The target is general stress protein CsbD: MASFTLTPETWTKVKIKFLRKYRDLAKENLSFVPGQEDQLVEQLMSLVKRNREYVEFTIKKALADPDGNRL

The starting nanobody, numbered sequentially rather than by an antibody scheme, is: QLQLVESGGGLVQPGGSLRLSCAASGFDFSVSFMAWVRQPHGKGLEYIAQIGLDGLLKYYSDSVKGRFTISRDNAKNTLYLQMNSLKPEDTAMYYCAKSRFFGTPNFDYKGQGTQVTVSS

In silico complex, binder last:
Amino acid sequence: MASFTLTPETWTKVKIKFLRKYRDLAKENLSFVPGQEDQLVEQLMSLVKRNREYVEFTIKKALADPDGNRL
Amino acid sequence: QLQLVESGGGLVQPGGSLRLSCAASGFDFSVSFMAWVRQPHGKGLEYIAQIGLDGLLKYYSDSVKGRFTISRDNAKNTLYLQMNSLKPEDTAMYYCAKSRFFGTPNFDYKGQGTQVTVSS
Repeated sequence: MASFTLTPETWTKVKIKFLRKYRDLAKENLSFVPGQEDQLVEQLMSLVKRNREYVEFTIKKALADPDGNRL
Repeated sequence: QLQLVESGGGLVQPGGSLRLSCAASGFDFSVSFMAWVRQPHGKGLEYIAQIGLDGLLKYYSDSVKGRFTISRDNAKNTLYLQMNSLKPEDTAMYYCAKSRFFGTPNFDYKGQGTQVTVSS
């Protein structure tokens, strides 16, 4: 179970940060369904080729600084 | 080079069980969504099960839910399908497949398949 909760608003900000680092993700039409944080984490793991720890940490870091430019 | 090699098919009586295996190589198995699809002779492909990267996420079609169990062992790069309570309508070629997305019935690549025949 994911260690965070997203809303559509916070997902939008997190998604922008992922798209800055992984530009090819723009082709994938990433979406989020509230309550399906685990599915989103695994989808990102597969698309960016990183483990769960990295992806969850990256999302939580983005949530802590939602208007920042970096992951 | 990318390979998916299915095994474990065979002839079994109705009500019986089989366990299918799929040996994967040539790609990073641990970050790939994996699926089982089947094709009865002369018919289209049916997506019957899909599994997430570490087994937390699983999907089953209504036709197999409660009877089949998908699993994976990332240390062995192997996908499994435990099939219980087999019926004649389960007779098909069974394929291991990988896909880029969870929850959609598509795939990037499938193996050559293993035949399962359920007959008296």

All structures and binding effects described here are computed, not measured.

The first round mutates the binder from D to E at position 54, and engagement with the target likely intensifies. D54 forms a salt bridge with target R52 while lying near the like charge of target E42. Glutamate keeps both relationships but also packs against R52, plausibly because it reaches one carbon farther. Binder V31 and L53 gain contact with target K49 and S46, respectively. E54 is carried forward.

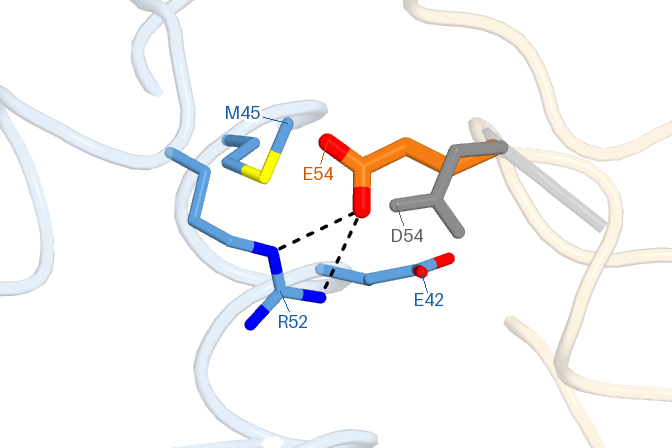
D to E at position 54, with the old side chain gray, the new one orange, and target E42, M45 and R52 blue. Throughout, dashed lines are the polar contacts of just the one model drawn; the text goes by what most predictions agree on, which may be fewer bonds.

Round two sets V to W at position 31 and F to N at position 101 against the best design so far, and the prediction is roughly a tie. W31 keeps the backbone hydrogen bond to target S46 and extends its packing from K49 to M45 and R50, while binder D28 gains a salt bridge to K49. However, N101 gives up the ring's packing on target E28 and Q43, binder F102 loses its backbone bond to Q43, and binder E54 no longer packs against R52. Gains and losses may cancel, and neither mutation is kept.

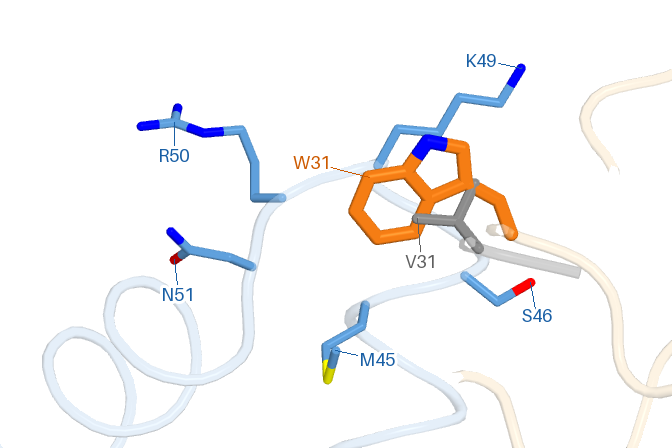
V to W at position 31, with target M45, S46, K49, R50 and N51.

With E to Y at position 54, the complex is likely far looser than with the best design so far. The variant cannot be placed reliably on the target, so its contacts are unknown, but a neutral ring could not replace the salt bridge to target R52. E54 stays.

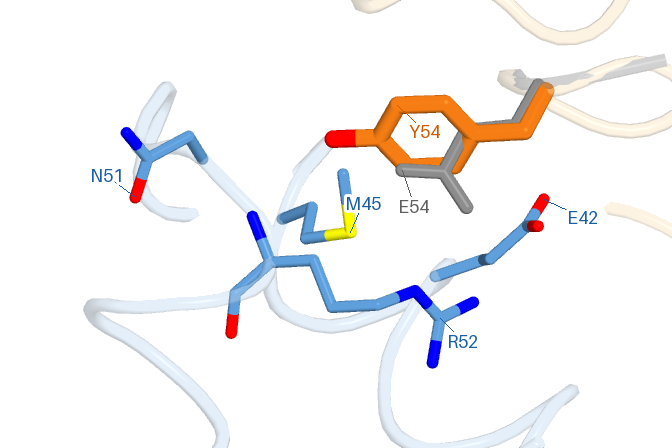
E to Y at position 54, overlaid on the earlier pose beside target E42, M45, N51 and R52.

As for L to V at position 53, predicted binding suffers. Valine retains the backbone hydrogen bond to target E42 and the packing on E42 and M45, but loses S46. Leucine's extra length appears useful for spanning this stretch of helix, and it is retained.

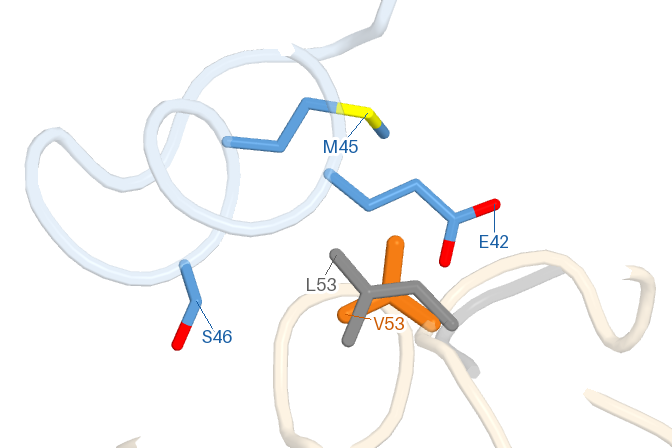
L to V at position 53, with target E42, M45 and S46.

For E to H at position 54 together with R to H at position 100, predicted affinity falls sharply. No dependable arrangement of the complex emerges. The original residues form salt bridges with target R52 and E28, respectively, which mostly neutral histidines would replace poorly. The cost cannot be divided between the mutations, and both are dropped.

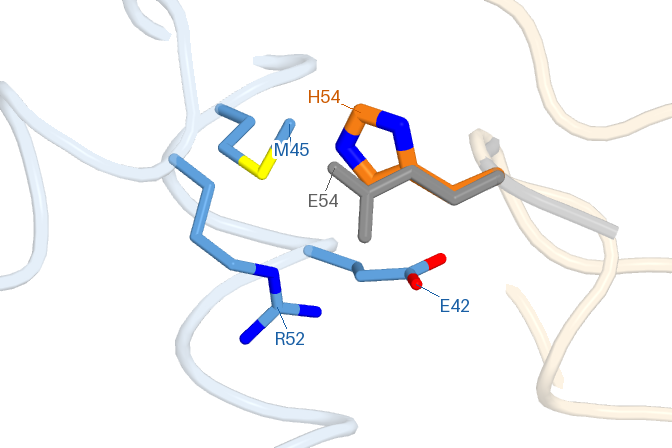
E to H at position 54, overlaid on the earlier pose beside target E42, M45 and R52.

In the variant with L to N at position 57, the modelled interaction weakens. Leucine lies against target Q39 and E42, whereas asparagine hydrogen-bonds to E42, and binder E54 adds a backbone bond to the same residue. These polar links apparently do not repay the lost packing, perhaps because they compete with water. L57 stays.

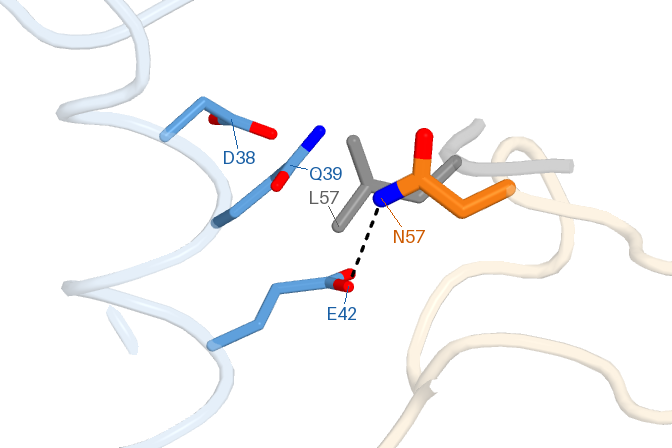
L to N at position 57, with target D38, Q39 and E42.

Round seven combines V to S at position 31 with G to H at position 52, and engagement likely fades considerably. The binder's placement becomes uncertain. Serine offers less nonpolar surface to target K49, while histidine adds bulk where glycine just grazes target E42. Either could matter, and neither is kept.

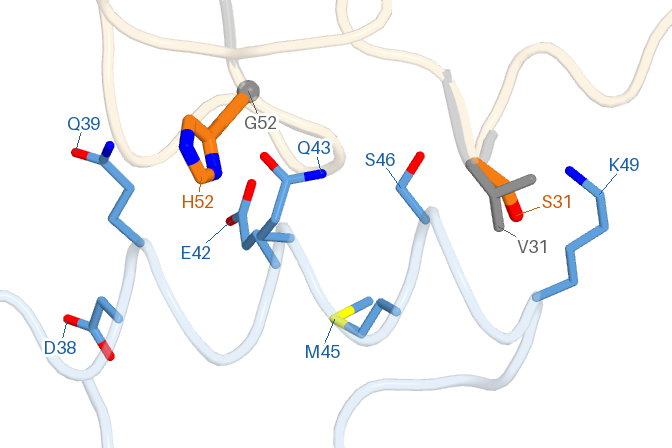
V to S at position 31 and G to H at position 52, overlaid on the earlier pose beside target D38, Q39, E42, Q43, M45, S46 and K49.

Comparing V to E at position 31 with the best design so far gives the latter a large predicted advantage. Valine rests against target K49, so an acid might seem a natural partner, yet no reliable binding mode results. The site may favor nonpolar contact with the lysine's carbon chain over charge pairing. V31 remains.

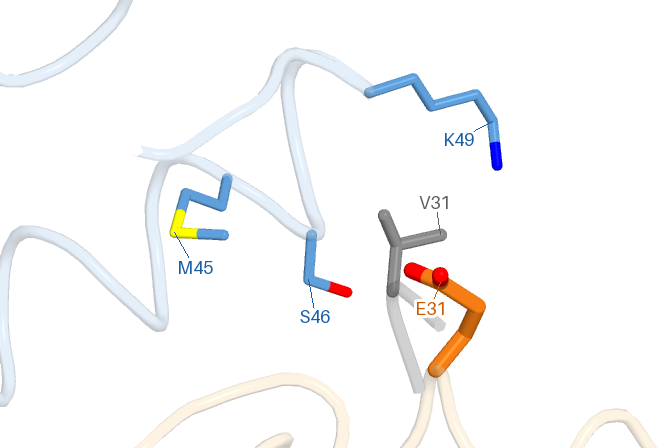
V to E at position 31, with target M45, S46 and K49.

When the binder bears L to T at position 56, the complex is likely tighter. Leucine has no consistent contact with the target, and the smaller, more polar threonine only brushes target E42, so the contacts do not explain the gain. T56 joins E54 in the best design so far.

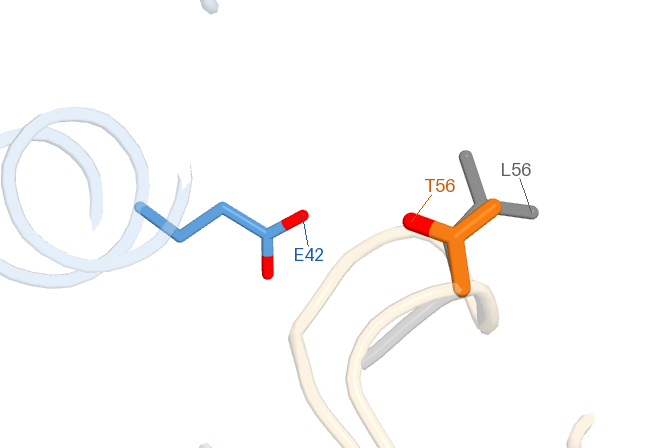
L to T at position 56, with target E42.

In the case of S to Y at position 32 plus L to Y at position 53, computed binding suffers badly. S32 sits at the fringe of target S46, and L53 fits against target E42, M45 and S46. The variant has no trustworthy placement. Large rings may crowd the helix, though their separate effects are unknown, and both are discarded.

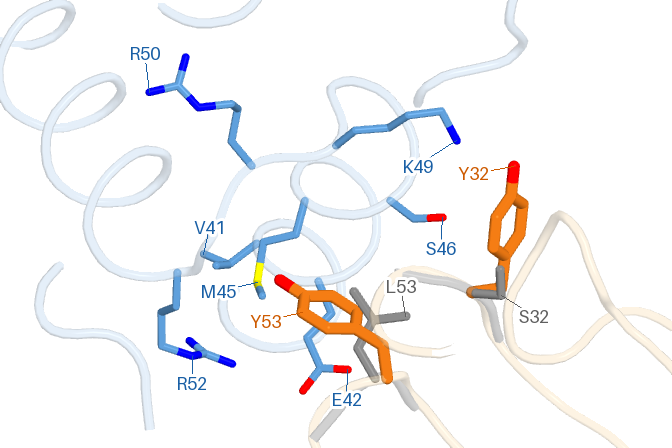
S to Y at position 32 and L to Y at position 53, overlaid on the earlier pose beside target V41, E42, M45, S46, K49, R50 and R52.

For F to N at position 101 alone, predicted affinity falls. As in round two, packing on target E28 and Q43 disappears, along with binder F102's backbone bond to Q43. This suggests that W31 offsets a cost of N101 in that earlier pairing. F101 stays.

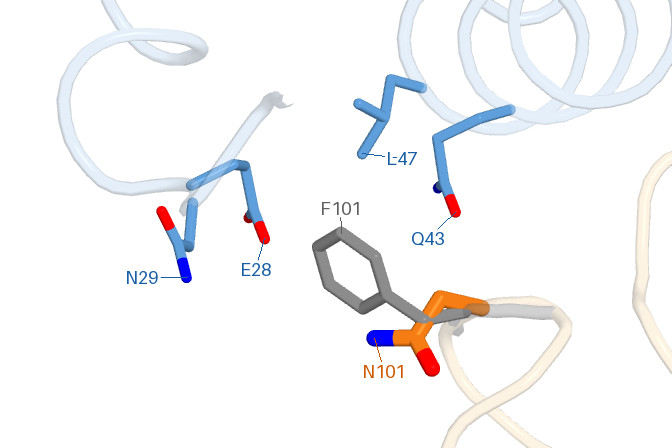
F to N at position 101, with target E28, N29, Q43 and L47.

With G to H at position 52 on its own, the interaction is predicted to weaken greatly. The resulting geometry is uncertain, but glycine's glancing contact with target E42 may leave little room for a side chain. This mutation could by itself account for round seven, and it is again set aside.

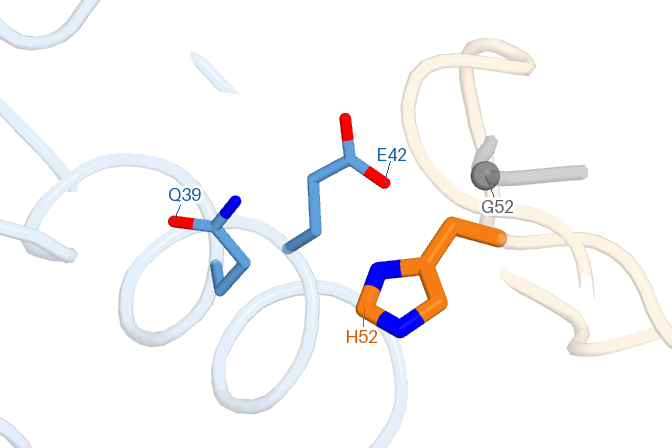
G to H at position 52, with target Q39 and E42.

After F to Y at position 33, engagement likely fades markedly. Phenylalanine lies across target E42, Q43 and S46, while the tyrosine variant finds no convincing fit. Its only addition is a hydroxyl, which may clash or be buried without a hydrogen-bonding partner. F33 is retained.

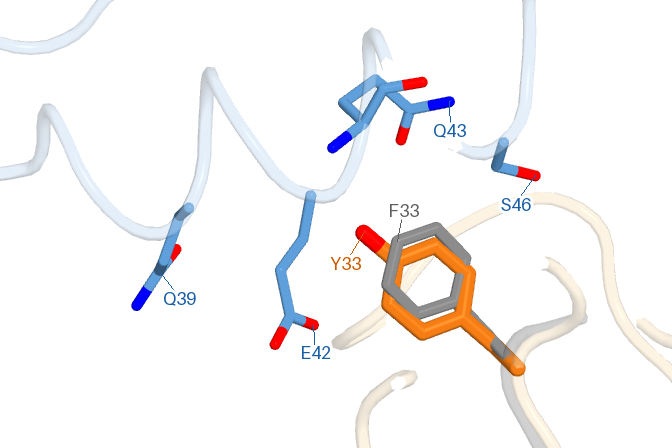
F to Y at position 33, with target Q39, E42, Q43 and S46.

Round fourteen weighs V to Y at position 31 and F to L at position 102 against the best design so far, and the predicted advantage goes to the variant. Y31 keeps the backbone bond to target S46 and covers R50 as well as K49, much as tryptophan does. L102 preserves the packing on target Q39 and the backbone bonds to Q39 and Q43.

Elsewhere, binder Y59 gains a hydrogen bond to target Q39, E54 meets target M45, and L57 shifts from target Q39 to D38, while F101 loses its packing on target E28 and Q43. An aromatic ring against long, basic side chains is a plausible source of the gain, but neither mutation is tested alone. Both are carried forward.

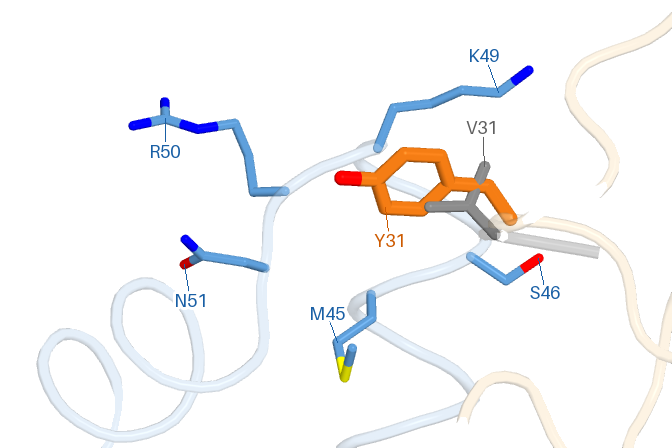
V to Y at position 31, with target M45, S46, K49, R50 and N51.

With G to E at position 103, the complex is likely looser. Glycine skims target Q39, and glutamate makes only faint contact with Q36 and Q39. Binder Y31, L57 and F101 pick up some packing, but L102 loses its backbone bond to Q39. Glycine may permit the loop shape that this bond needs, and it stays.

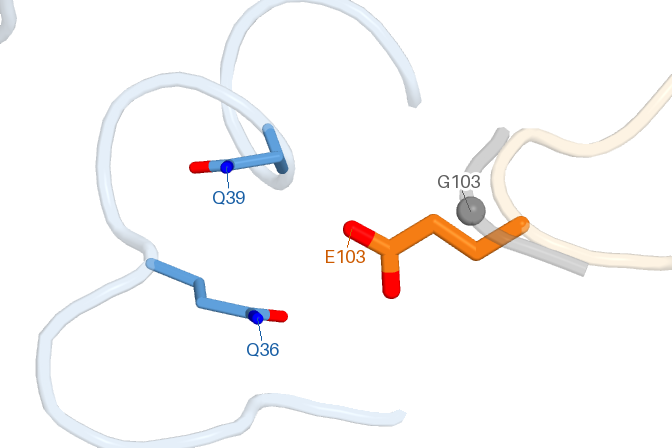
G to E at position 103, with target Q36 and Q39.

As for S to E at position 32, predicted binding is essentially unaffected. A marginal contact with target S46 gives way to a salt bridge with target K49, whose benefit may be offset by the cost of stripping water from the charges. S32 remains.

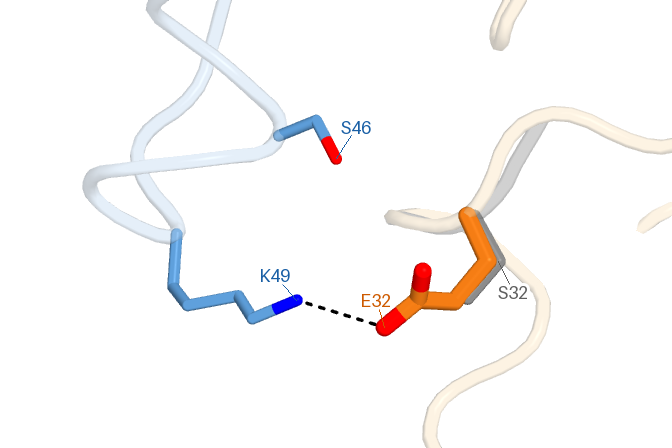
S to E at position 32, with target S46 and K49.

For G to L at position 52 with Y to L at position 59, predicted affinity falls steeply. L52 presses against target Q39 and E42, while L59 cannot make tyrosine's hydrogen bond to Q39. Although binder E54 and L57 gain contacts, L53 loses its packing on E42, and binder R100 and L102 lose backbone bonds to Q43 and Q39, respectively. Crowding at position 52 would fit the histidine result, but position 59 may contribute too. Neither mutation is kept.

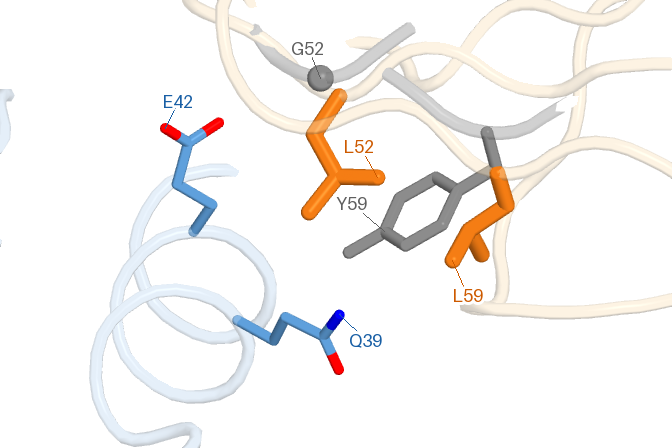
G to L at position 52 and Y to L at position 59, with target Q39 and E42.

The best design overall carries Y31, E54, T56 and L102, and is predicted to bind far better than the start: QLQLVESGGGLVQPGGSLRLSCAASGFDFSYSFMAWVRQPHGKGLEYIAQIGLEGTLKYYSDSVKGRFTISRDNAKNTLYLQMNSLKPEDTAMYYCAKSRFLGTPNFDYKGQGTQVTVSS

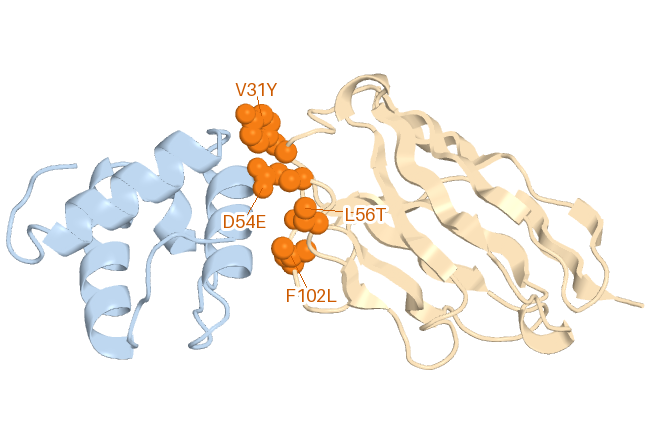
The final complex, with the target pale blue, the binder pale orange, and side chains that differ from the start as orange spheres.

The predictions favor a binder that covers the target's helical surface from D38 to S46 with well-fitted nonpolar side chains: phenylalanine at binder position 33 and leucines at 53 and 57. Around this patch, they favor glutamate at 54 paired with target R52, arginine at 100 paired with target E28, and probably an aromatic ring at 31 against target K49 and R50. Binder Y59 hydrogen-bonds to target Q39, and positions 31, 53, 100 and 102 supply backbone hydrogen bonds. Threonine is preferred to leucine at 56, for no evident structural reason.

The predictions disfavor replacing the binder's glycines with bulk at 52 or glutamate at 103, adding a hydroxyl at 33, shortening 53, removing the charge at 54, and placing glutamate at 31 or asparagine at 57 or 101. On this surface, a new hydrogen bond or salt bridge does not assure better computed binding, especially when packing is given up to make it.